# Mutating a minibinder against a four helix bundle protein

The target was a four helix bundle protein from Chitinophagaceae.

Target sequence: MEQTKPYKSFNDLEVWKAARLYKKAIYDLSITFPSTEKYRLEDQMIRASRSIGSNIAEGYGRYTYKDQLHFCIQARGSLFETVNHLIDAYDCKYIDKETLQNFKNQANEVEKLLNGYIAWLRTLTKS

Starting minibinder sequence: SEDEEGKTPEEREKERLVGYIVILLPMLGEDVTEGMVERLFKLSAEELRALAKVLARAVEEKKAAAQ

Backbone model:
Amino acid sequence: MEQTKPYKSFNDLEVWKAARLYKKAIYDLSITFPSTEKYRLEDQMIRASRSIGSNIAEGYGRYTYKDQLHFCIQARGSLFETVNHLIDAYDCKYIDKETLQNFKNQANEVEKLLNGYIAWLRTLTKS
Amino acid sequence: SEDEEGKTPEEREKERLVGYIVILLPMLGEDVTEGMVERLFKLSAEELRALAKVLARAVEEKKAAAQ
């Protein structure tokens, strides 16, 4: 049974859309890293960024708001993991400070949407 | 009448409207807190519909300006 949600499908959910745009940007950046990182930092960043959207989608398919909240919190964790990987890329000199700040700003936009969505879910699960 | 979870149609509408508003607000640069969500639920469905309409228009205007 579908719970009451602001949208009919996860594709219309603005949080998922923002995560999708972010993961595309992360992918484009990650493939520019040296080939020695293909199965290391590149792989880790791509997986973490894809997990943001997949966790949102998994939560949307769940019956209860409590289960959905769990997956959205996991999505936010994956988002923070991408920021850690961006800092690693900066420390390795794969990206400059301007690029790091640009991607941190993009991550922050996704975080604000996730925080709003999580706050809504938390309120619904307290009653 | 109430649904399977004991919610009225108005309560369901308010859940949808508040859920929509908490997505629109960050798109306009506003942080959303649990306290803000609680205050939003105290508004009537009519008030929430009006607020959502204003916020949605502001988001569309922001998107158009960015093009």

All structures and binding outcomes here were computational predictions, and none was measured.

1. The first mutation, I23M in the binder's first helix, gave a predicted gain. Ile23 had rested against the target's Glu14 and Leu113, whereas Met23 kept Glu14 and reached Tyr7, Leu13, Val15 and Tyr117. A longer, flexible hydrophobic side chain probably fitted further into this largely nonpolar patch. The variant became the template, meaning the best design so far, on which the next step was built.

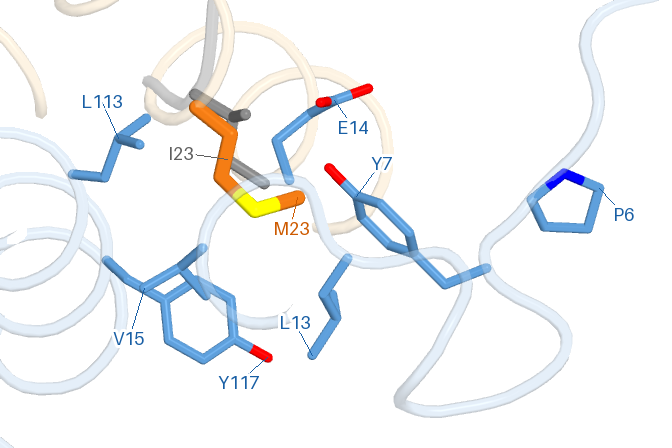
I23M is shown with the old side chain in gray, the new one in orange, and target residues including Tyr7, Glu14, Val15 and Tyr117 in blue. In every panel, a dashed line is a polar contact in that particular model; a bond that most other predictions lack is treated as absent in the text.

2. M23V, at the same position, brought a predicted loss. Valine touched only the target's Asn11 and Glu14, giving up methionine's contacts with Tyr7, Leu13, Val15 and Tyr117. All three residues tried here were hydrophobic, so reach and shape seemed to be what set methionine apart. The template kept Met23.

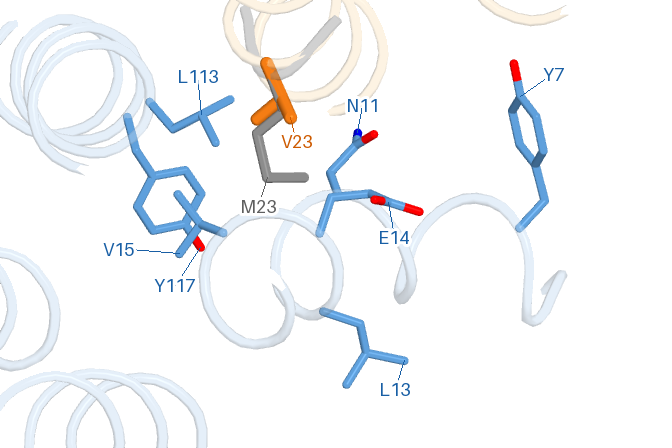
M23V is shown among target residues including Tyr7, Asn11, Glu14 and Tyr117.

3. With S1N, predicted binding stayed about the same. Neither serine nor asparagine at the binder's N-terminus made steady contact with the target. A salt bridge appeared elsewhere, between binder Glu38 and target Lys126, but it brought no evident benefit, and the mutation was not kept.

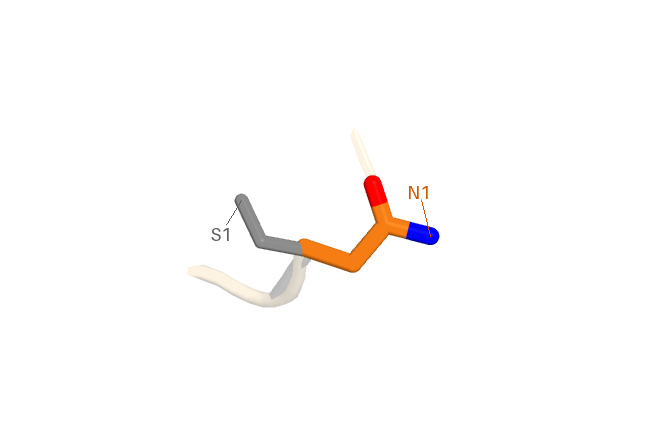
S1N is shown with no target residue close enough to be drawn.

4. T33Y+E34W+V37T produced a large predicted loss. In the template, the binder's loop residue Thr33 only grazed target Ala119. In the second helix, Glu34 formed salt bridges with target Arg122 and Lys126, and Val37 sat against target Ala119, Trp120 and Thr123. The variant could not be placed reliably on the target and was dropped. Losing a charge or making a nonpolar contact more polar could each have hurt, but this step could not separate the mutations.

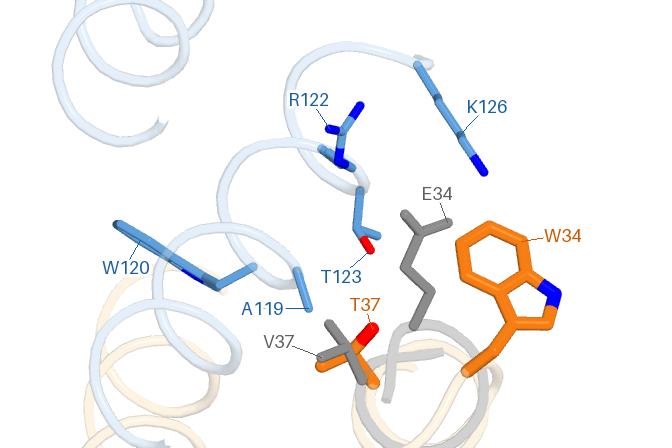
E34W and V37T are overlaid on the template's pose beside target Ala119, Trp120, Arg122, Thr123 and Lys126.

5. R16Y+A45G+K53D made no appreciable difference to the prediction. In the binder's first helix, Tyr16 leaned on target Pro6, which Arg16 had only brushed. Positions 45 and 53, in the third helix, had no steady target contact before or after. The bridge from binder Glu38 to target Lys126 appeared again, and the template stayed as it was.

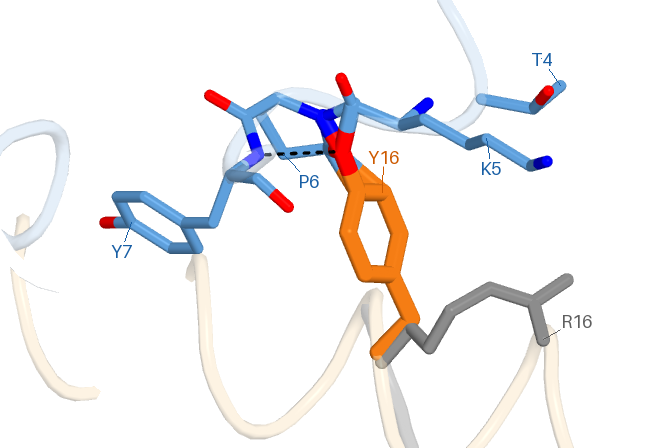
R16Y is shown beside target Thr4, Lys5, Pro6 and Tyr7.

6. E2K was neutral for predicted binding. It reversed a charge in the binder's N-terminal loop, but neither glutamate nor lysine had a steady partner on the target, which probably explained the indifference. The template was unchanged.

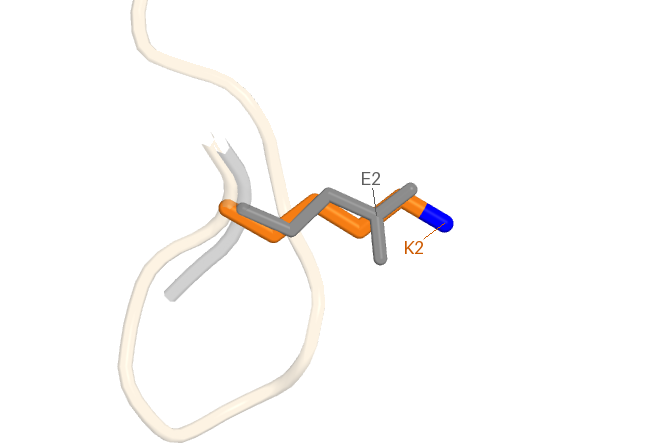
E2K is shown without target residues, as none lay near enough.

7. V32I, in the loop between the binder's first two helices, caused a large predicted loss. Both valine and isoleucine lay against target Gly116, so the contacts alone did not explain it. Glycine lets a neighbor approach the helix backbone closely, and there may have been no room for even one more carbon. Val32 stayed.

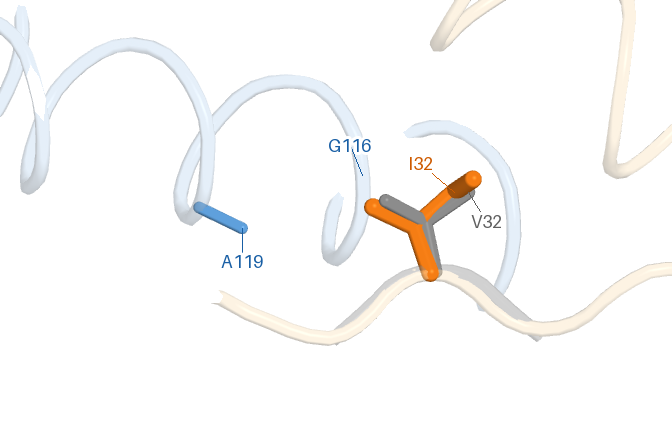
V32I is shown next to target Gly116 and Ala119.

8. After D31E, the prediction was essentially level with the template. Aspartate in this binder loop made only glancing contact with target Lys112, and the longer glutamate did no more. Binder Glu38 once more paired with target Lys126 without an overall benefit, and the mutation was set aside.

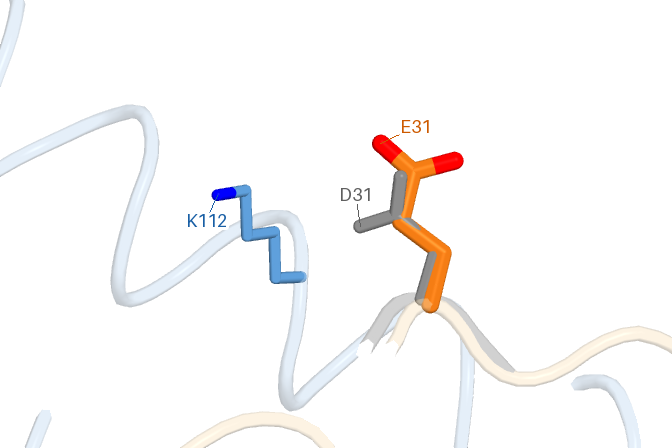
D31E is shown near target Lys112.

9. E34W on its own gave a large predicted loss. Binder Glu34 had lain against target Ala119 and Arg122 while pairing its negative charge with Arg122 and Lys126. With bulky, uncharged tryptophan there, no dependable binding arrangement emerged, and Glu34 was retained. This mutation was enough to cause a loss like that in step 4, although it left the effects of T33Y and V37T unknown.

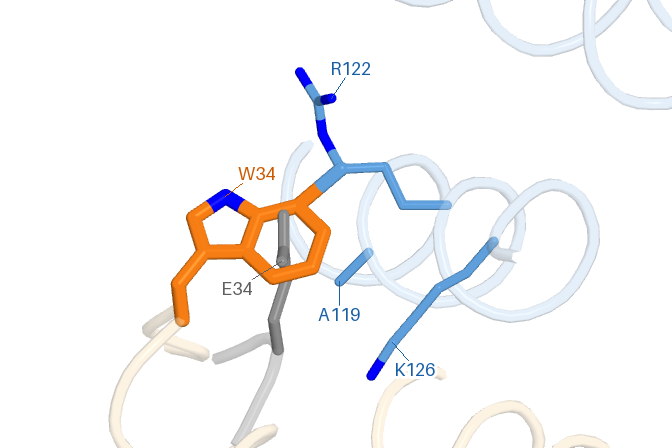
E34W is shown with target Ala119, Arg122 and Lys126.

10. V22Y led to a large predicted loss as well. Val22, in the binder's first helix, had nestled against target Gly116 and Trp120, while the tyrosine variant's position on the target was uncertain. A glycine one helical turn from a tryptophan plausibly formed a shallow hollow that held valine but not an aromatic ring. The template kept Val22.

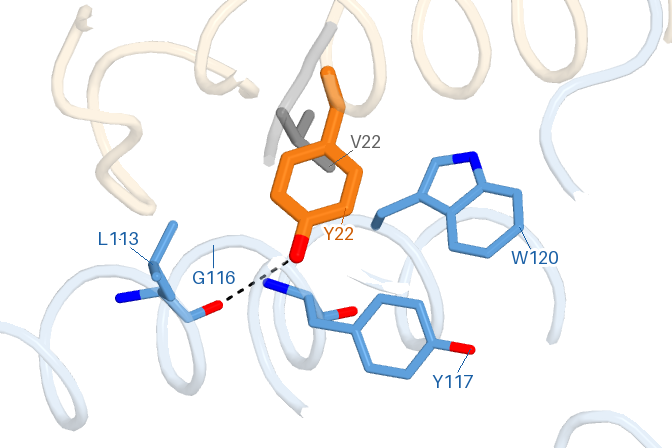
V22Y is shown with target Leu113, Gly116, Tyr117 and Trp120.

11. For E34L, the result was a large predicted loss. Leucine was much closer to glutamate in size than tryptophan had been, yet this binder also lacked a reliable placement and was discarded. That pointed away from bulk alone and toward the missing salt bridges with target Arg122 and Lys126.

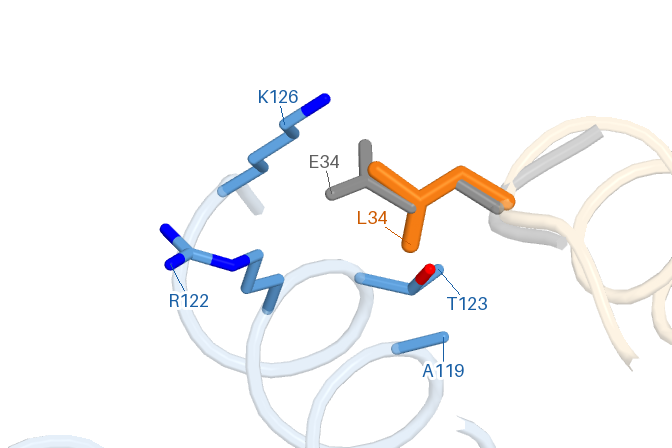
E34L is overlaid on the template's pose near target Ala119, Arg122, Thr123 and Lys126.

12. E34P also ended in a large predicted loss and was not kept. No trustworthy complex was obtained. Proline could not replace glutamate's charge pairing with target Arg122 and Lys126, and its rigid backbone may additionally have disturbed the start of the binder's second helix.

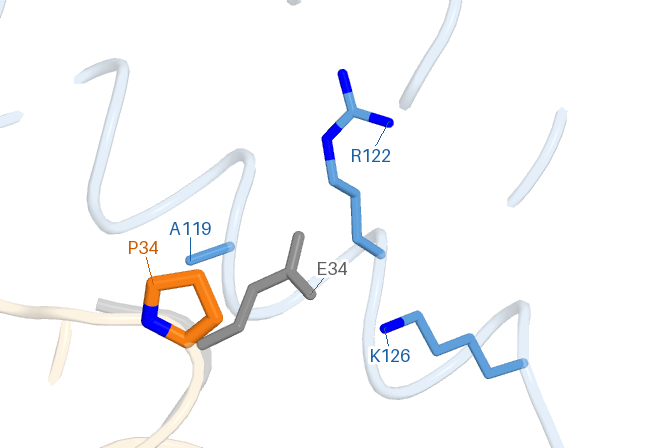
E34P is laid onto the template's pose beside target Ala119, Arg122 and Lys126.

13. K7M+G19V+V22Q came out as a large predicted loss, leaving the template unchanged. The binder's loop residue Lys7 had made no steady contact, Gly19 had just skimmed target Trp120, and Val22 had met target Gly116 and Trp120. The variant's own contacts could not be established. A side chain at position 19 might have crowded Trp120, and glutamine might have been too long or polar at 22, but neither mutation was tested alone.

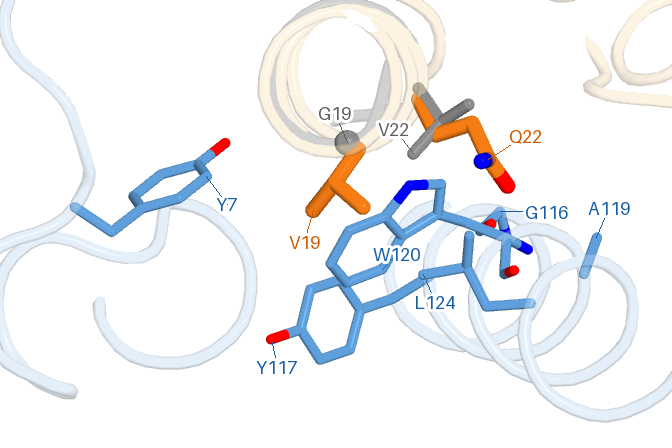
V22Q and G19V are overlaid on the template's pose among target residues including Gly116, Tyr117, Trp120 and Leu124.

14. E34M resulted in a large predicted loss, with no well-defined fit to the target. Methionine offered roughly glutamate's length and flexibility without its charge. Tryptophan, leucine, proline and methionine differed widely in shape yet fared alike, so the simplest inference was that target Arg122 and Lys126 favored an acidic partner. Binder Glu34 remained.

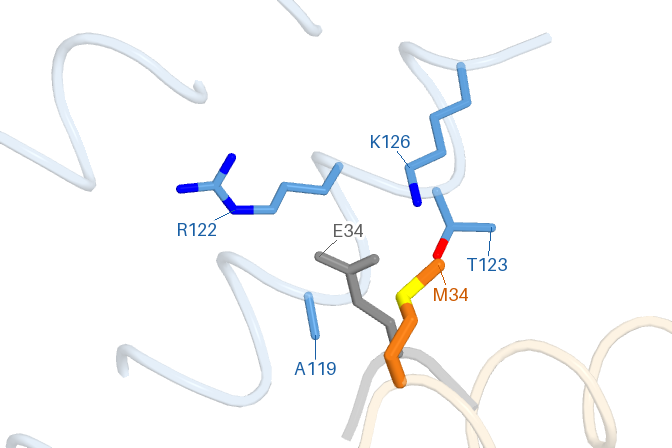
E34M is superimposed on the template's pose with target Ala119, Arg122, Thr123 and Lys126.

15. From V22L came a large predicted loss. Leucine preserved the hydrophobic character of binder Val22, but the variant could not be positioned with confidence and was dropped. Tyrosine, glutamine and leucine were all larger than valine, consistent with a tight size limit beside target Gly116 and Trp120.

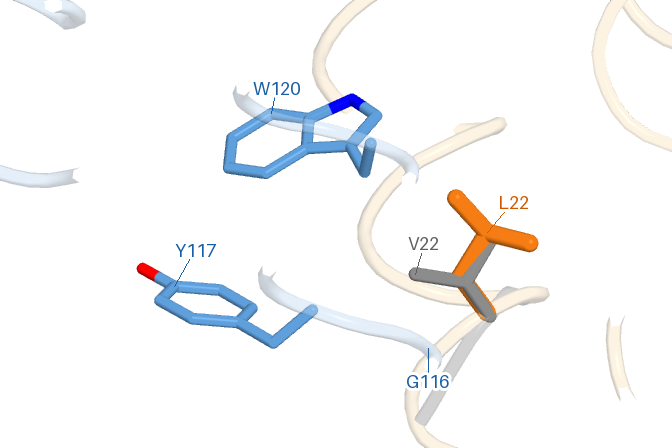
V22L is laid onto the template's pose next to target Gly116, Tyr117 and Trp120.

16. V37M, in the binder's second helix, registered a large predicted loss. Valine had fitted against target Ala119, Trp120 and Thr123, whereas the methionine variant found no convincing orientation. The extra length that suited position 23 was probably an obstacle where the helices already lay close together. Val37 was kept.

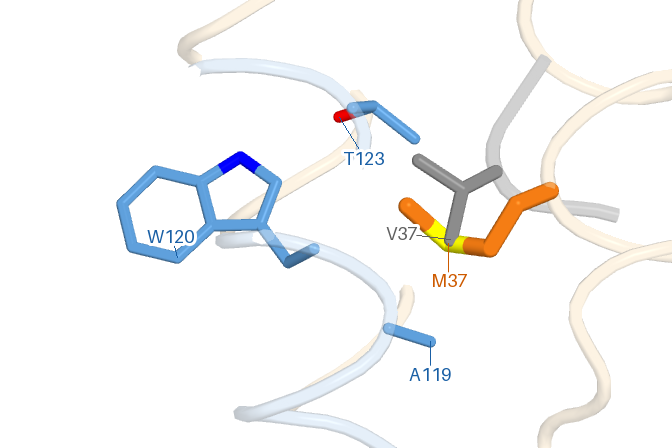
V37M is shown with target Ala119, Trp120 and Thr123.

17. S1N+E2K+E15I yielded a predicted gain. In the binder's first helix, Ile15 gave up glutamate's hydrogen bond to target Tyr65, kept the backbone hydrogen bond to Trp120 and the contact with Leu124, and added packing against Thr4 and Trp120. Binder positions 1 and 2 still had no steady contact, and each of those mutations had been neutral alone. Better nonpolar packing at 15 was therefore a plausible explanation, though E15I was never isolated. All three mutations entered the template.

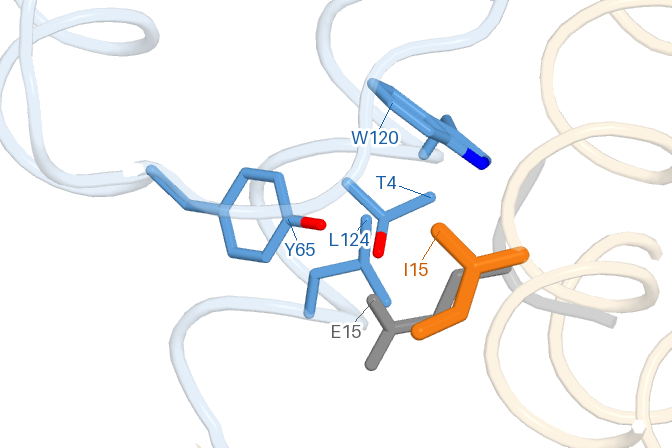
E15I is shown with target Thr4, Tyr65, Trp120 and Leu124.

18. P26A delivered a large predicted gain and was carried forward. Alanine touched the same target residues as proline, Lys112 and Leu113, but nearby contacts shifted. Binder Met23 gained target Leu113 and Gly116 while losing Leu13, binder Val22 lost target Trp120, and the backbone of binder Gly29 formed a hydrogen bond to target Lys112. Proline cannot donate a helical backbone hydrogen bond, so replacing it may have let the end of the first helix settle more favorably against the target.

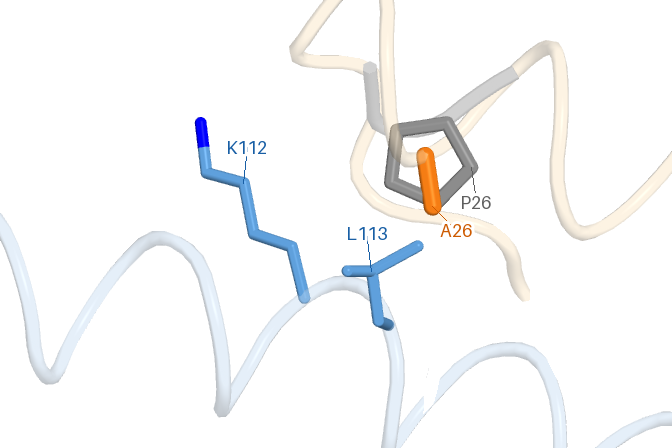
P26A is shown beside target Lys112 and Leu113.

The best design overall came from step 18 and carried S1N+E2K+E15I+I23M+P26A. It represented a large predicted gain over the start, with a confidently modelled interface.

Final sequence: NKDEEGKTPEEREKIRLVGYIVMLLAMLGEDVTEGMVERLFKLSAEELRALAKVLARAVEEKKAAAQ

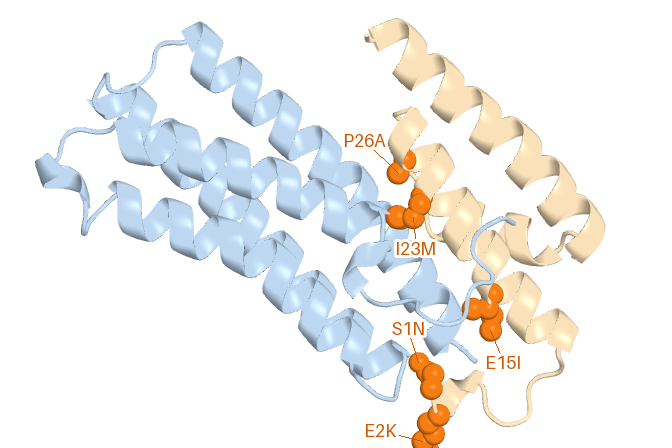
The whole final complex is shown with the target in pale blue, the binder in pale orange, and side chains that differ from the start as orange spheres.

Taken together, the predictions favored a binder that fitted closely along the target helix running from Lys112 to Lys126. Binder Ile15, Val18, Val37 and Phe41 gave target Trp120 nonpolar surroundings, although positions 18 and 41 were never varied. Position 23 did best with a long, flexible methionine reaching toward target Val15 and Tyr117, and position 26 with a small, helix-friendly alanine. Position 34 favored glutamate facing target Arg122 and Lys126.

Other contacts had less support. In the final model, binder Glu38 also paired with target Lys126, and the binder's first four residues met the target's Tyr63, Thr64 and Tyr65, but no step showed a benefit from those contacts alone.

The changes to avoid, by these predictions, were removing the charge at binder position 34, shortening Met23, restoring proline at 26, and enlarging the valines at 22, 32 or 37. Those valines faced the target's small Gly116 and Ala119, where compact nonpolar side chains were favored over even slightly larger ones.